The target was peptide methionine sulfoxide reductase from Actinomycetes, represented by a sequence that may be a single domain of the protein.

Target sequence: MGVRSASLSALVERIPEGWTRAIYNGRTYGLARTTRADGKSTTIFAEELGGTDLISANVYLTVAAEHLRACEMPAAKVLAFLRAWTPA

The site lay across the target's β-strands and adjoining loops. It included aromatic and small residues (Tyr60, His67, Ala37, Cys71), polar groups (Ser41, Asn58, Thr62), positive charges (Arg36, Lys40, Arg69) and negative charges (Asp38, Glu72).

The starting design was a 69-residue minibinder: MTALEIVRETMEKYKKIVVEKLGFKVKFSYEDEFSPDDVVGYIAFEKPKGRITVNVYALDGELYVDIAQ

Structure prediction before any mutation:
Amino acid sequence: MGVRSASLSALVERIPEGWTRAIYNGRTYGLARTTRADGKSTTIFAEELGGTDLISANVYLTVAAEHLRACEMPAAKVLAFLRAWTPA
Amino acid sequence: MTALEIVRETMEKYKKIVVEKLGFKVKFSYEDEFSPDDVVGYIAFEKPKGRITVNVYALDGELYVDIAQ
Repeated sequence: MGVRSASLSALVERIPEGWTRAIYNGRTYGLARTTRADGKSTTIFAEELGGTDLISANVYLTVAAEHLRACEMPAAKVLAFLRAWTPA
Repeated sequence: MTALEIVRETMEKYKKIVVEKLGFKVKFSYEDEFSPDDVVGYIAFEKPKGRITVNVYALDGELYVDIAQ
């Protein structure tokens, strides 16, 4: 069953502000959301606990558009994480 | 000044301070102009131990600068 079209804002809304523990691909991450610029910018950082995997990105929500900018990694890697992580 | 010019000037100002005064190196940076009024910039700085990030946002007619470790 194919599904999609969760917006960037919807994906960000799943993440509690501050730090939380997340499960992704059977591994545990520390996942952090920091909201800035009166909600117009969100920094997302996840670090695999006991491993080396990282997710790093900024999400910008303006009146005109939603934009994802991955930091030193493909945007697809970030999106896969954002779509699939679950609370630990 | 345009939003793009403001963001670029601000990023260069912080880049000089963080590199020249604090001894970090630029690890990664970008700037994006989503529209003439919506421009963002990001710089990640590193030392062997320690990290600084600088975010500059010119969005919806407002300017924000965030510095974090």

All structures were modeled, and the effects on binding are computed estimates that have not been tested by experiment. Each variant was compared with the parent sequence, the best design up to that point. Below, residues belong to the binder unless assigned to the target.

The variant carrying Ala3Phe and Ala44Val outperformed the starting design in silico and became the parent sequence. Neither position, in helix 1 and strand 2 respectively, held a steady contact with the target before or after mutation. Larger hydrophobic side chains may have supported the binder's own fold, but the contacts did not explain the gain.

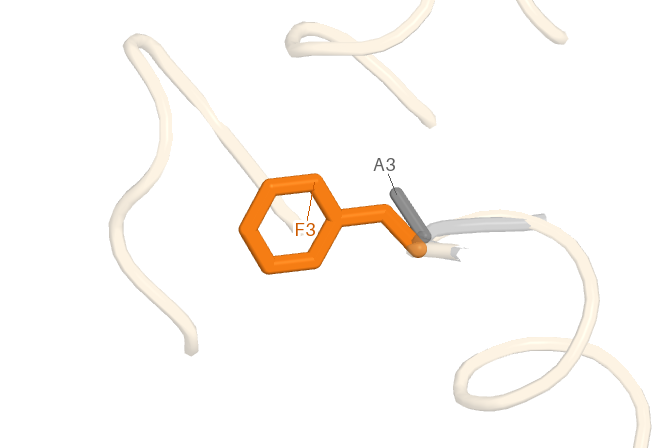
Ala3Phe, with no target residue near enough to draw; close-ups show old side chains in gray, new ones in orange and target residues in blue. Each close-up shows one of several predicted models, with close polar atoms joined by dashes; only those that persist from model to model count as bonds in the text.

With Tyr30Asn, Phe34Lys and Tyr64Gln, predicted affinity fell sharply. In the parent, Tyr30 on strand 1 hydrogen-bonded to target Asn58 and Tyr60, Phe34 lay against target Tyr60 and His67, and Tyr64 on strand 4 met target Ala37 and Asp38. The variant could not be placed reliably on the target, plausibly because flexible polar side chains could not replace the broad surfaces of aromatic rings.

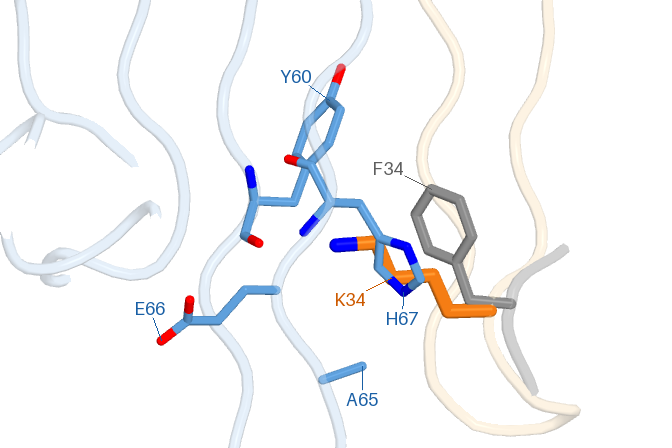
Phe34Lys near target Tyr60, Glu66 and His67, with the variant superimposed on the parent's pose.

Tyr30Phe, Val40Thr and Tyr42Gln together scored far below the parent. Lacking a hydroxyl, Phe30 stayed against target Arg69 but lost its hold on target Asn58 and Tyr60. On strand 2, Thr40 preserved valine's contact with target Tyr60, whereas Gln42 only grazed target Asn58 and gave up target Cys71. Lost hydrogen bonding and looser packing may both have contributed.

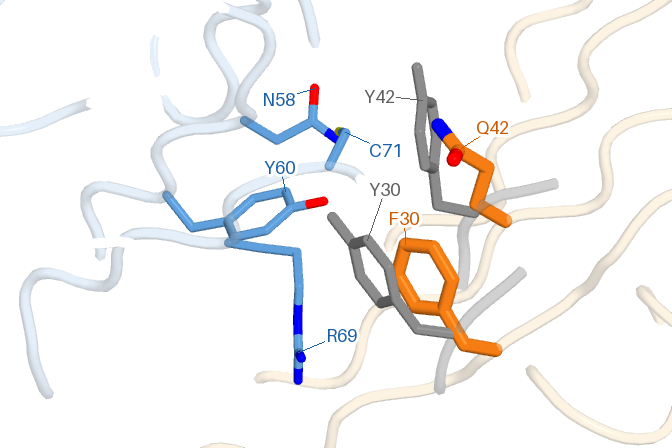
Tyr30Phe and Tyr42Gln with target Asn58, Tyr60, Arg69 and Cys71.

The pair Tyr42Phe and Ala58Ser was predicted to be harmless but offered no gain, so the parent was retained. Phe42 still rested against target Cys71, although no longer against target Asn58, and position 58 on strand 3 made no steady contact in either form. The hydroxyl of Tyr42 thus appeared dispensable here.

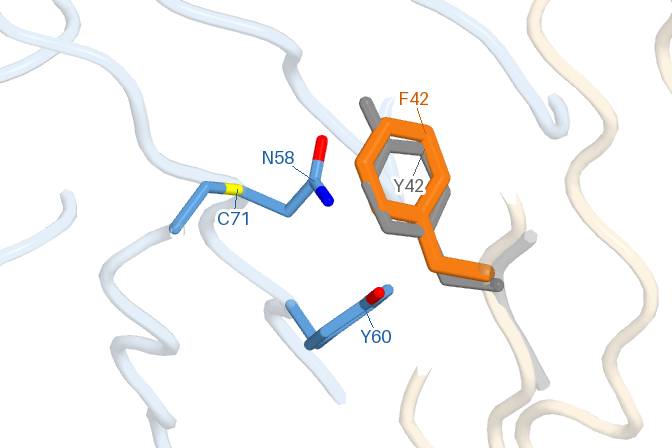
Tyr42Phe beside target Asn58, Tyr60 and Cys71.

A variant with Lys27Asn and Ala68Pro was expected to be a much weaker binder. Lys27 on strand 1 had formed a salt bridge with target Glu72, which the shorter, neutral asparagine did not engage. Pro68 on strand 4 gained a backbone hydrogen bond to target Arg36, but Tyr42 left target Cys71 and Tyr64 lost its hydrogen bond to target Asp38. Proline fits strands poorly, so distortion may have compounded the lost charge pairing.

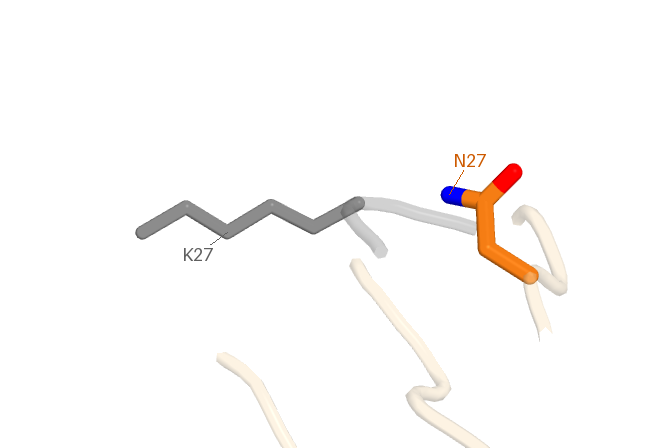
Lys27Asn, with the parent binder superimposed on the new pose and no target residue near enough to draw.

Phe28His with Asp60Ala left predicted affinity essentially unchanged and was not adopted. His28 on strand 1 lost phenylalanine's contacts with target Cys71 and Glu72, and Ala60, in a loop, gave up the salt bridge to target Lys40. The Lys27 salt bridge and Tyr30 hydrogen bonds also disappeared. New contacts, from Phe34 to target Thr62 and Arg69 and from Asp38 to the backbone of target Val63, may have compensated.

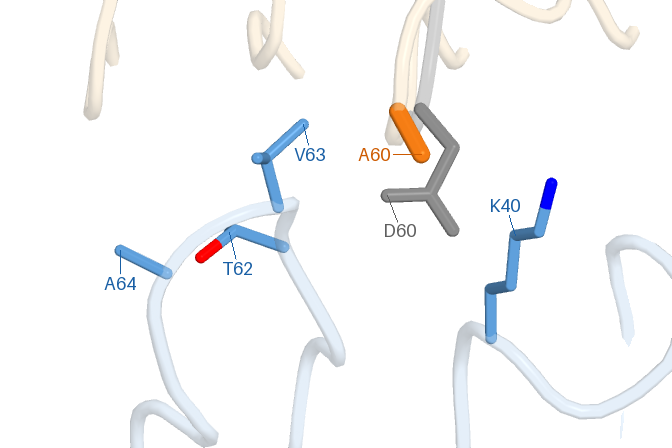
Asp60Ala near target Lys40, Thr62 and Val63.

The combination of Lys27Tyr, Asp38Gln and Leu59Ser underperformed badly in silico. Tyr27 touched target Glu72 but could not pair with its charge. Gln38 on strand 2 exchanged a hydrogen bond to target Thr62 for one to the backbone of target Val63. Ser59 on strand 3 hydrogen-bonded to target Lys40 instead of nestling between it and target Thr62, and neighboring Asp60 lost contacts. The new polar bonds apparently did not repay these losses.

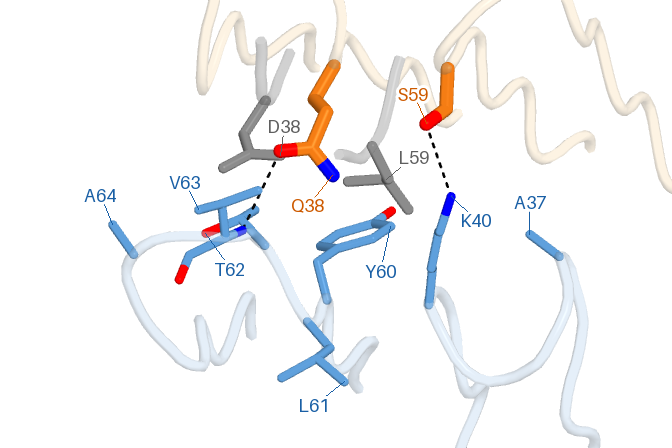
Asp38Gln and Leu59Ser with target Lys40, Tyr60, Thr62 and Val63.

Tyr42Pro and Tyr64Leu were jointly predicted to be very harmful. Pro42 withdrew from target Asn58 and Cys71 and only brushed target Tyr60. Leu64 kept target Ala37 but lost target Asp38, while Lys27 and Phe28 lost interactions with target Glu72. A proline in strand 2 may have disturbed the sheet that presented these side chains.

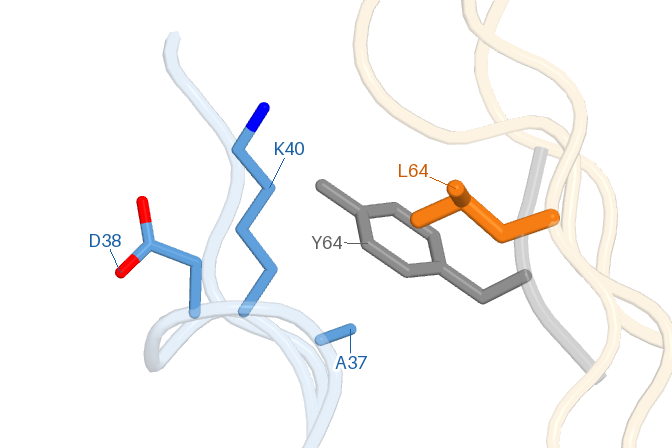
Tyr64Leu near target Ala37, Asp38 and Lys40.

Predicted affinity fell with Tyr30Phe and Asp32Glu. On strand 1, the longer Glu32 maintained the salt bridge to target Arg69, whereas Phe30 again lost target Asn58 and Tyr60. The missing hydroxyl was therefore the likelier cause, although it was not tested alone.

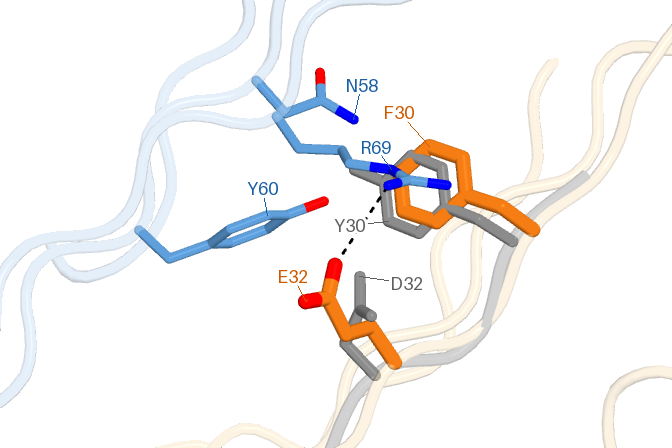
Tyr30Phe and Asp32Glu with target Asn58, Tyr60 and Arg69.

The Tyr30Phe, Tyr42Phe variant scored far below the parent. Phe30 retained only target Arg69, and Phe42 made no steady contact, so neither engaged target Asn58. Because Tyr42Phe had been tolerated alongside Tyr30, the result suggested that the hydroxyl at position 30 mattered more, perhaps by helping to seat the neighboring ring.

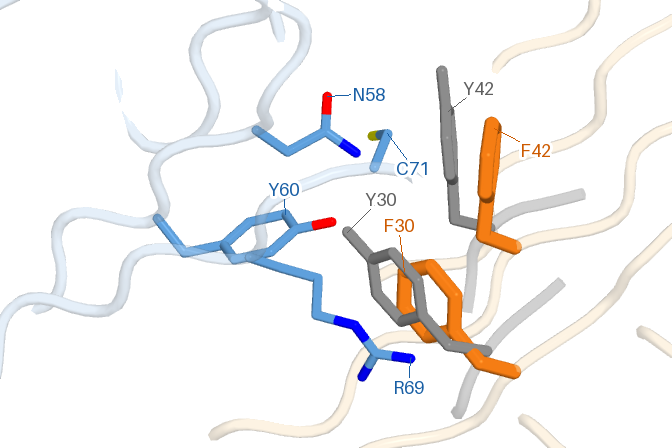
Tyr30Phe and Tyr42Phe with target Asn58, Tyr60, Arg69 and Cys71.

Tyr30Ala, Tyr57Phe and Leu59Val produced a large drop in predicted affinity. On strand 3, Phe57 kept its predecessor's contacts with target Ala37, Ser41 and Tyr60, and Val59 those with target Lys40 and Thr62. Ala30, however, scarcely reached target Arg69, and Phe28 and Phe34 lost contact with target Cys71 and Tyr60, respectively. Removal of the Tyr30 ring was the most plausible cause, and new salt bridges elsewhere did not offset it.

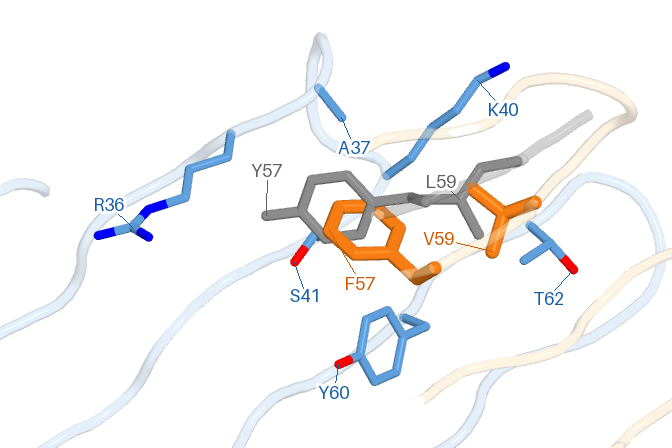
Tyr57Phe and Leu59Val with target Ala37, Lys40, Ser41, Tyr60 and Thr62.

The variant bearing Asp38Asn and Tyr42Arg was expected to be a weaker binder. Asn38 remained against target Thr62 without hydrogen-bonding to it, and Arg42 kept target Asn58 but not target Cys71. Both mutations also shifted the binder toward positive charge, which may have been unfavorable at a site containing arginines.

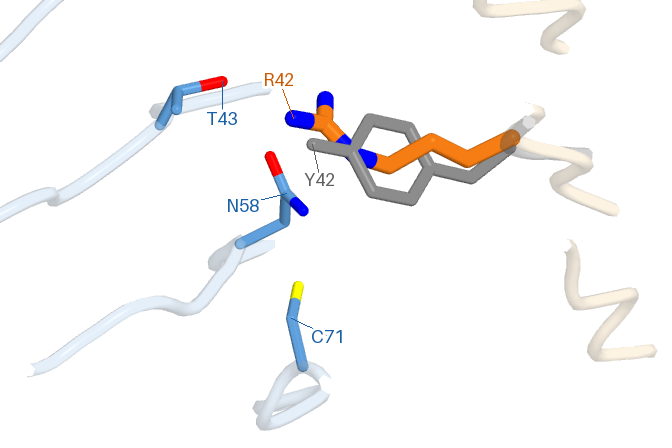
Tyr42Arg beside target Thr43, Asn58 and Cys71.

Phe28Asp, Tyr30Phe and Leu59Tyr strongly underperformed in silico. No dependable binding arrangement emerged, so the new contacts were unknown. Aspartate put a negative charge where a ring had met target Cys71 and acidic Glu72, the Tyr30 hydroxyl was absent, and tyrosine may have crowded leucine's space by target Lys40 and Thr62.

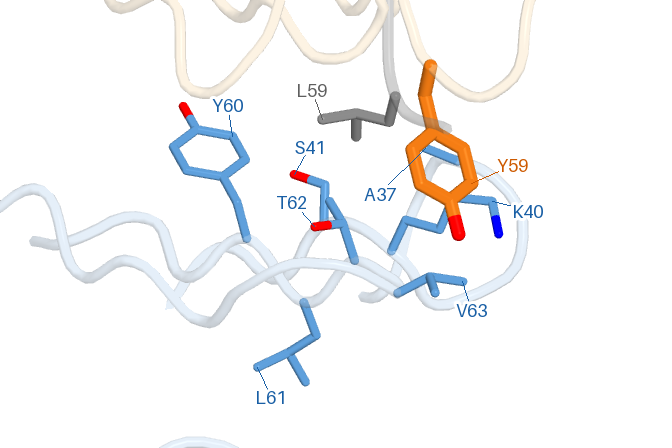
Leu59Tyr near target Lys40, Tyr60 and Thr62, with the variant superimposed on the parent's pose.

With Phe28Asn and Phe34Thr, the design scored far below the parent. Asn28 made only a glancing contact with target Glu72, and Thr34 lost target Tyr60 and His67. A new hydrogen bond from Asp32 to target His67 did not compensate. Since the earlier loss of Phe28 contacts had been tolerated, Phe34 may have been the more important ring.

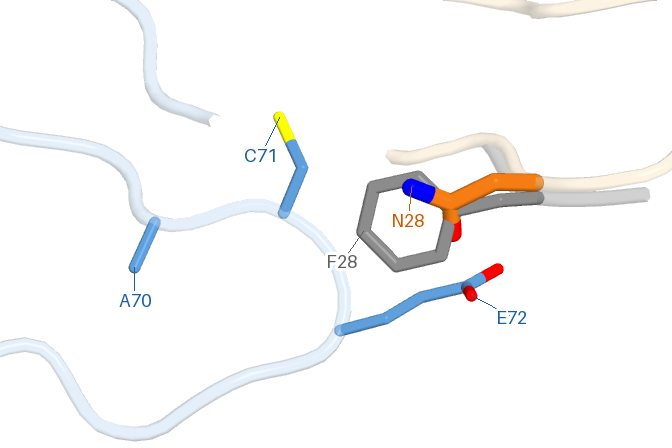
Phe28Asn near target Ala70, Cys71 and Glu72.

Predicted affinity rose with Lys25Thr and Glu62Lys, and this variant became the parent sequence. Position 25 on strand 1 had no steady target contact before or after. Glu62 on strand 4 had sat near the similarly charged target Asp38, whereas Lys62 formed a salt bridge with it. Turning repulsion into attraction was the likely benefit, although a contribution from Thr25 could not be excluded.

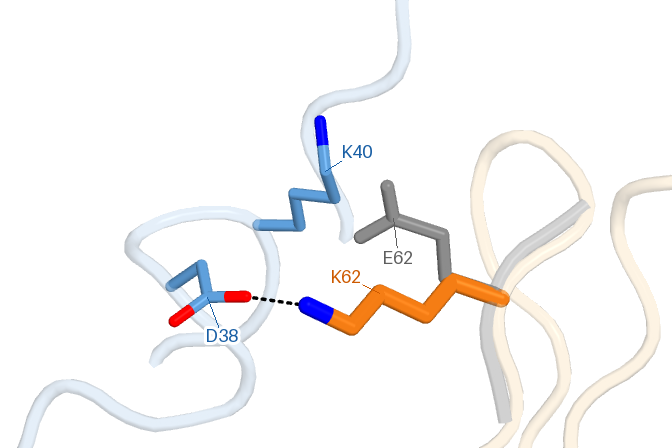
Glu62Lys with target Asp38 and Lys40.

Gly41Ile, Tyr42Phe and Asn55Asp were together predicted to be helpful and were carried into the parent sequence. On strand 3, Asn55 had only skimmed target Arg36 and Tyr60, whereas Asp55 lay against target Tyr60 and hydrogen-bonded to it, as suits a carboxylate. Phe42 kept target Cys71, and Arg51 gained a salt bridge to target Glu72, although Asp60 and Tyr64 lost some interactions. Ile41 made no steady target contact but may have stiffened strand 2. The individual contributions were not resolved.

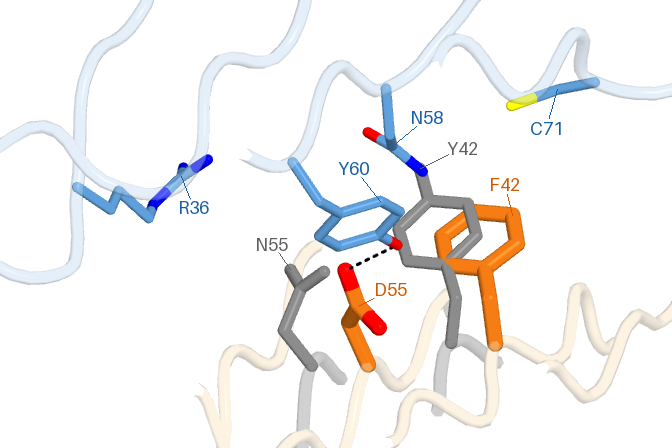
Tyr42Phe and Asn55Asp with target Arg36, Asn58, Tyr60 and Cys71.

Asp55Leu, Tyr57Asn and Asp60Leu gave a variant expected to be a much weaker binder. Leu55 could not hydrogen-bond to target Tyr60, Asn57 only grazed the target Ala37 and Ser41 surface that tyrosine had covered, and the Arg51 salt bridge was lost. Leu60 extended the loop's contact from target Lys40 to target Thr62 and Val63, apparently too little to offset the losses on strand 3.

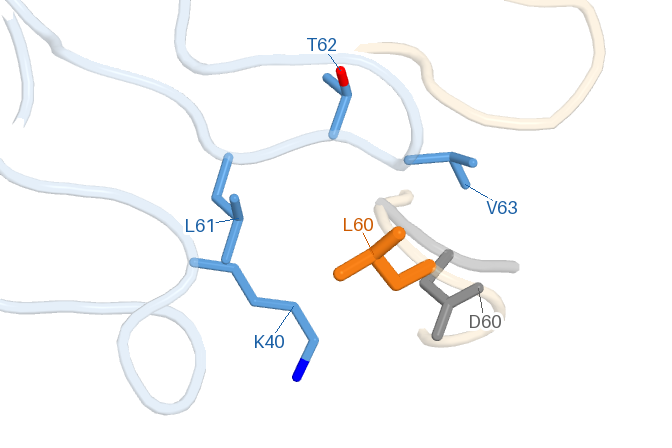
Asp60Leu with target Lys40, Thr62 and Val63.

Lys27Phe, Asp38Phe and Arg51Ile scored far below the parent, which was retained. The model gave no trustworthy placement for this variant. Lys27 and Arg51, the latter on strand 3, had both paired with target Glu72, and hydrophobic replacements could not complement its charge. Phe38 may also have been too bulky beside target Thr62.

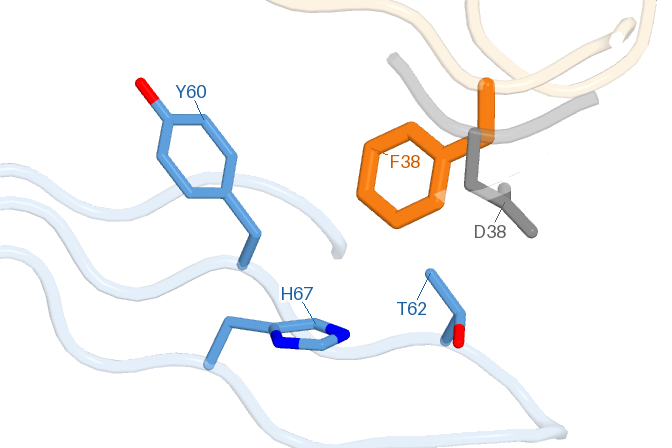
Asp38Phe near target Tyr60, Thr62 and His67.

The best design overall combined Ala3Phe, Lys25Thr, Gly41Ile, Tyr42Phe, Ala44Val, Asn55Asp and Glu62Lys. It far outperformed the starting design in silico, and its interface was predicted with confidence.

Final sequence: MTFLEIVRETMEKYKKIVVEKLGFTVKFSYEDEFSPDDVVIFIVFEKPKGRITVDVYALDGKLYVDIAQ

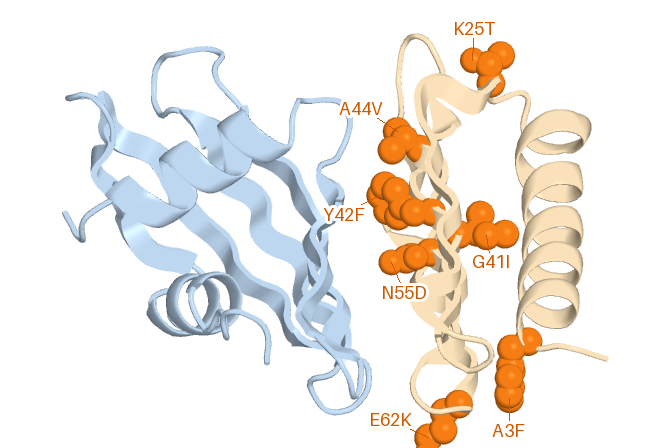
The final complex, with the target in pale blue, the binder in pale orange and side chains that differ from the starting design as orange spheres.

The predictions favored a binder that surrounded target Tyr60 with both packing and hydrogen bonds. Tyrosine at position 30 had the strongest support, reaching target Asn58, Tyr60 and Arg69, and every variant that replaced it scored lower. Phe34, Val40, Asp55 and Leu59 completed this center. Around it, the models favored an aromatic ring at 57 over target Ala37 and Ser41, and tyrosine or phenylalanine at 42 against target Cys71. Phe28 and Tyr64 added flanking contacts, while positions 28 and 60 allowed some variation.

At the edges, the predictions favored complementary charge: Lys27 and Arg51 opposite target Glu72, and an acid at 32 opposite target Arg69. Lysine appeared preferable to glutamate at 62, near target Asp38, although its salt bridge did not persist in the final model. Because mutations were made in groups, these preferences remained inferences. The changes to avoid, according to the predictions, were exchanging interface rings for small or flexible polar side chains, removing the Tyr30 hydroxyl, stripping the positive charges facing target Glu72, and placing proline in the strands.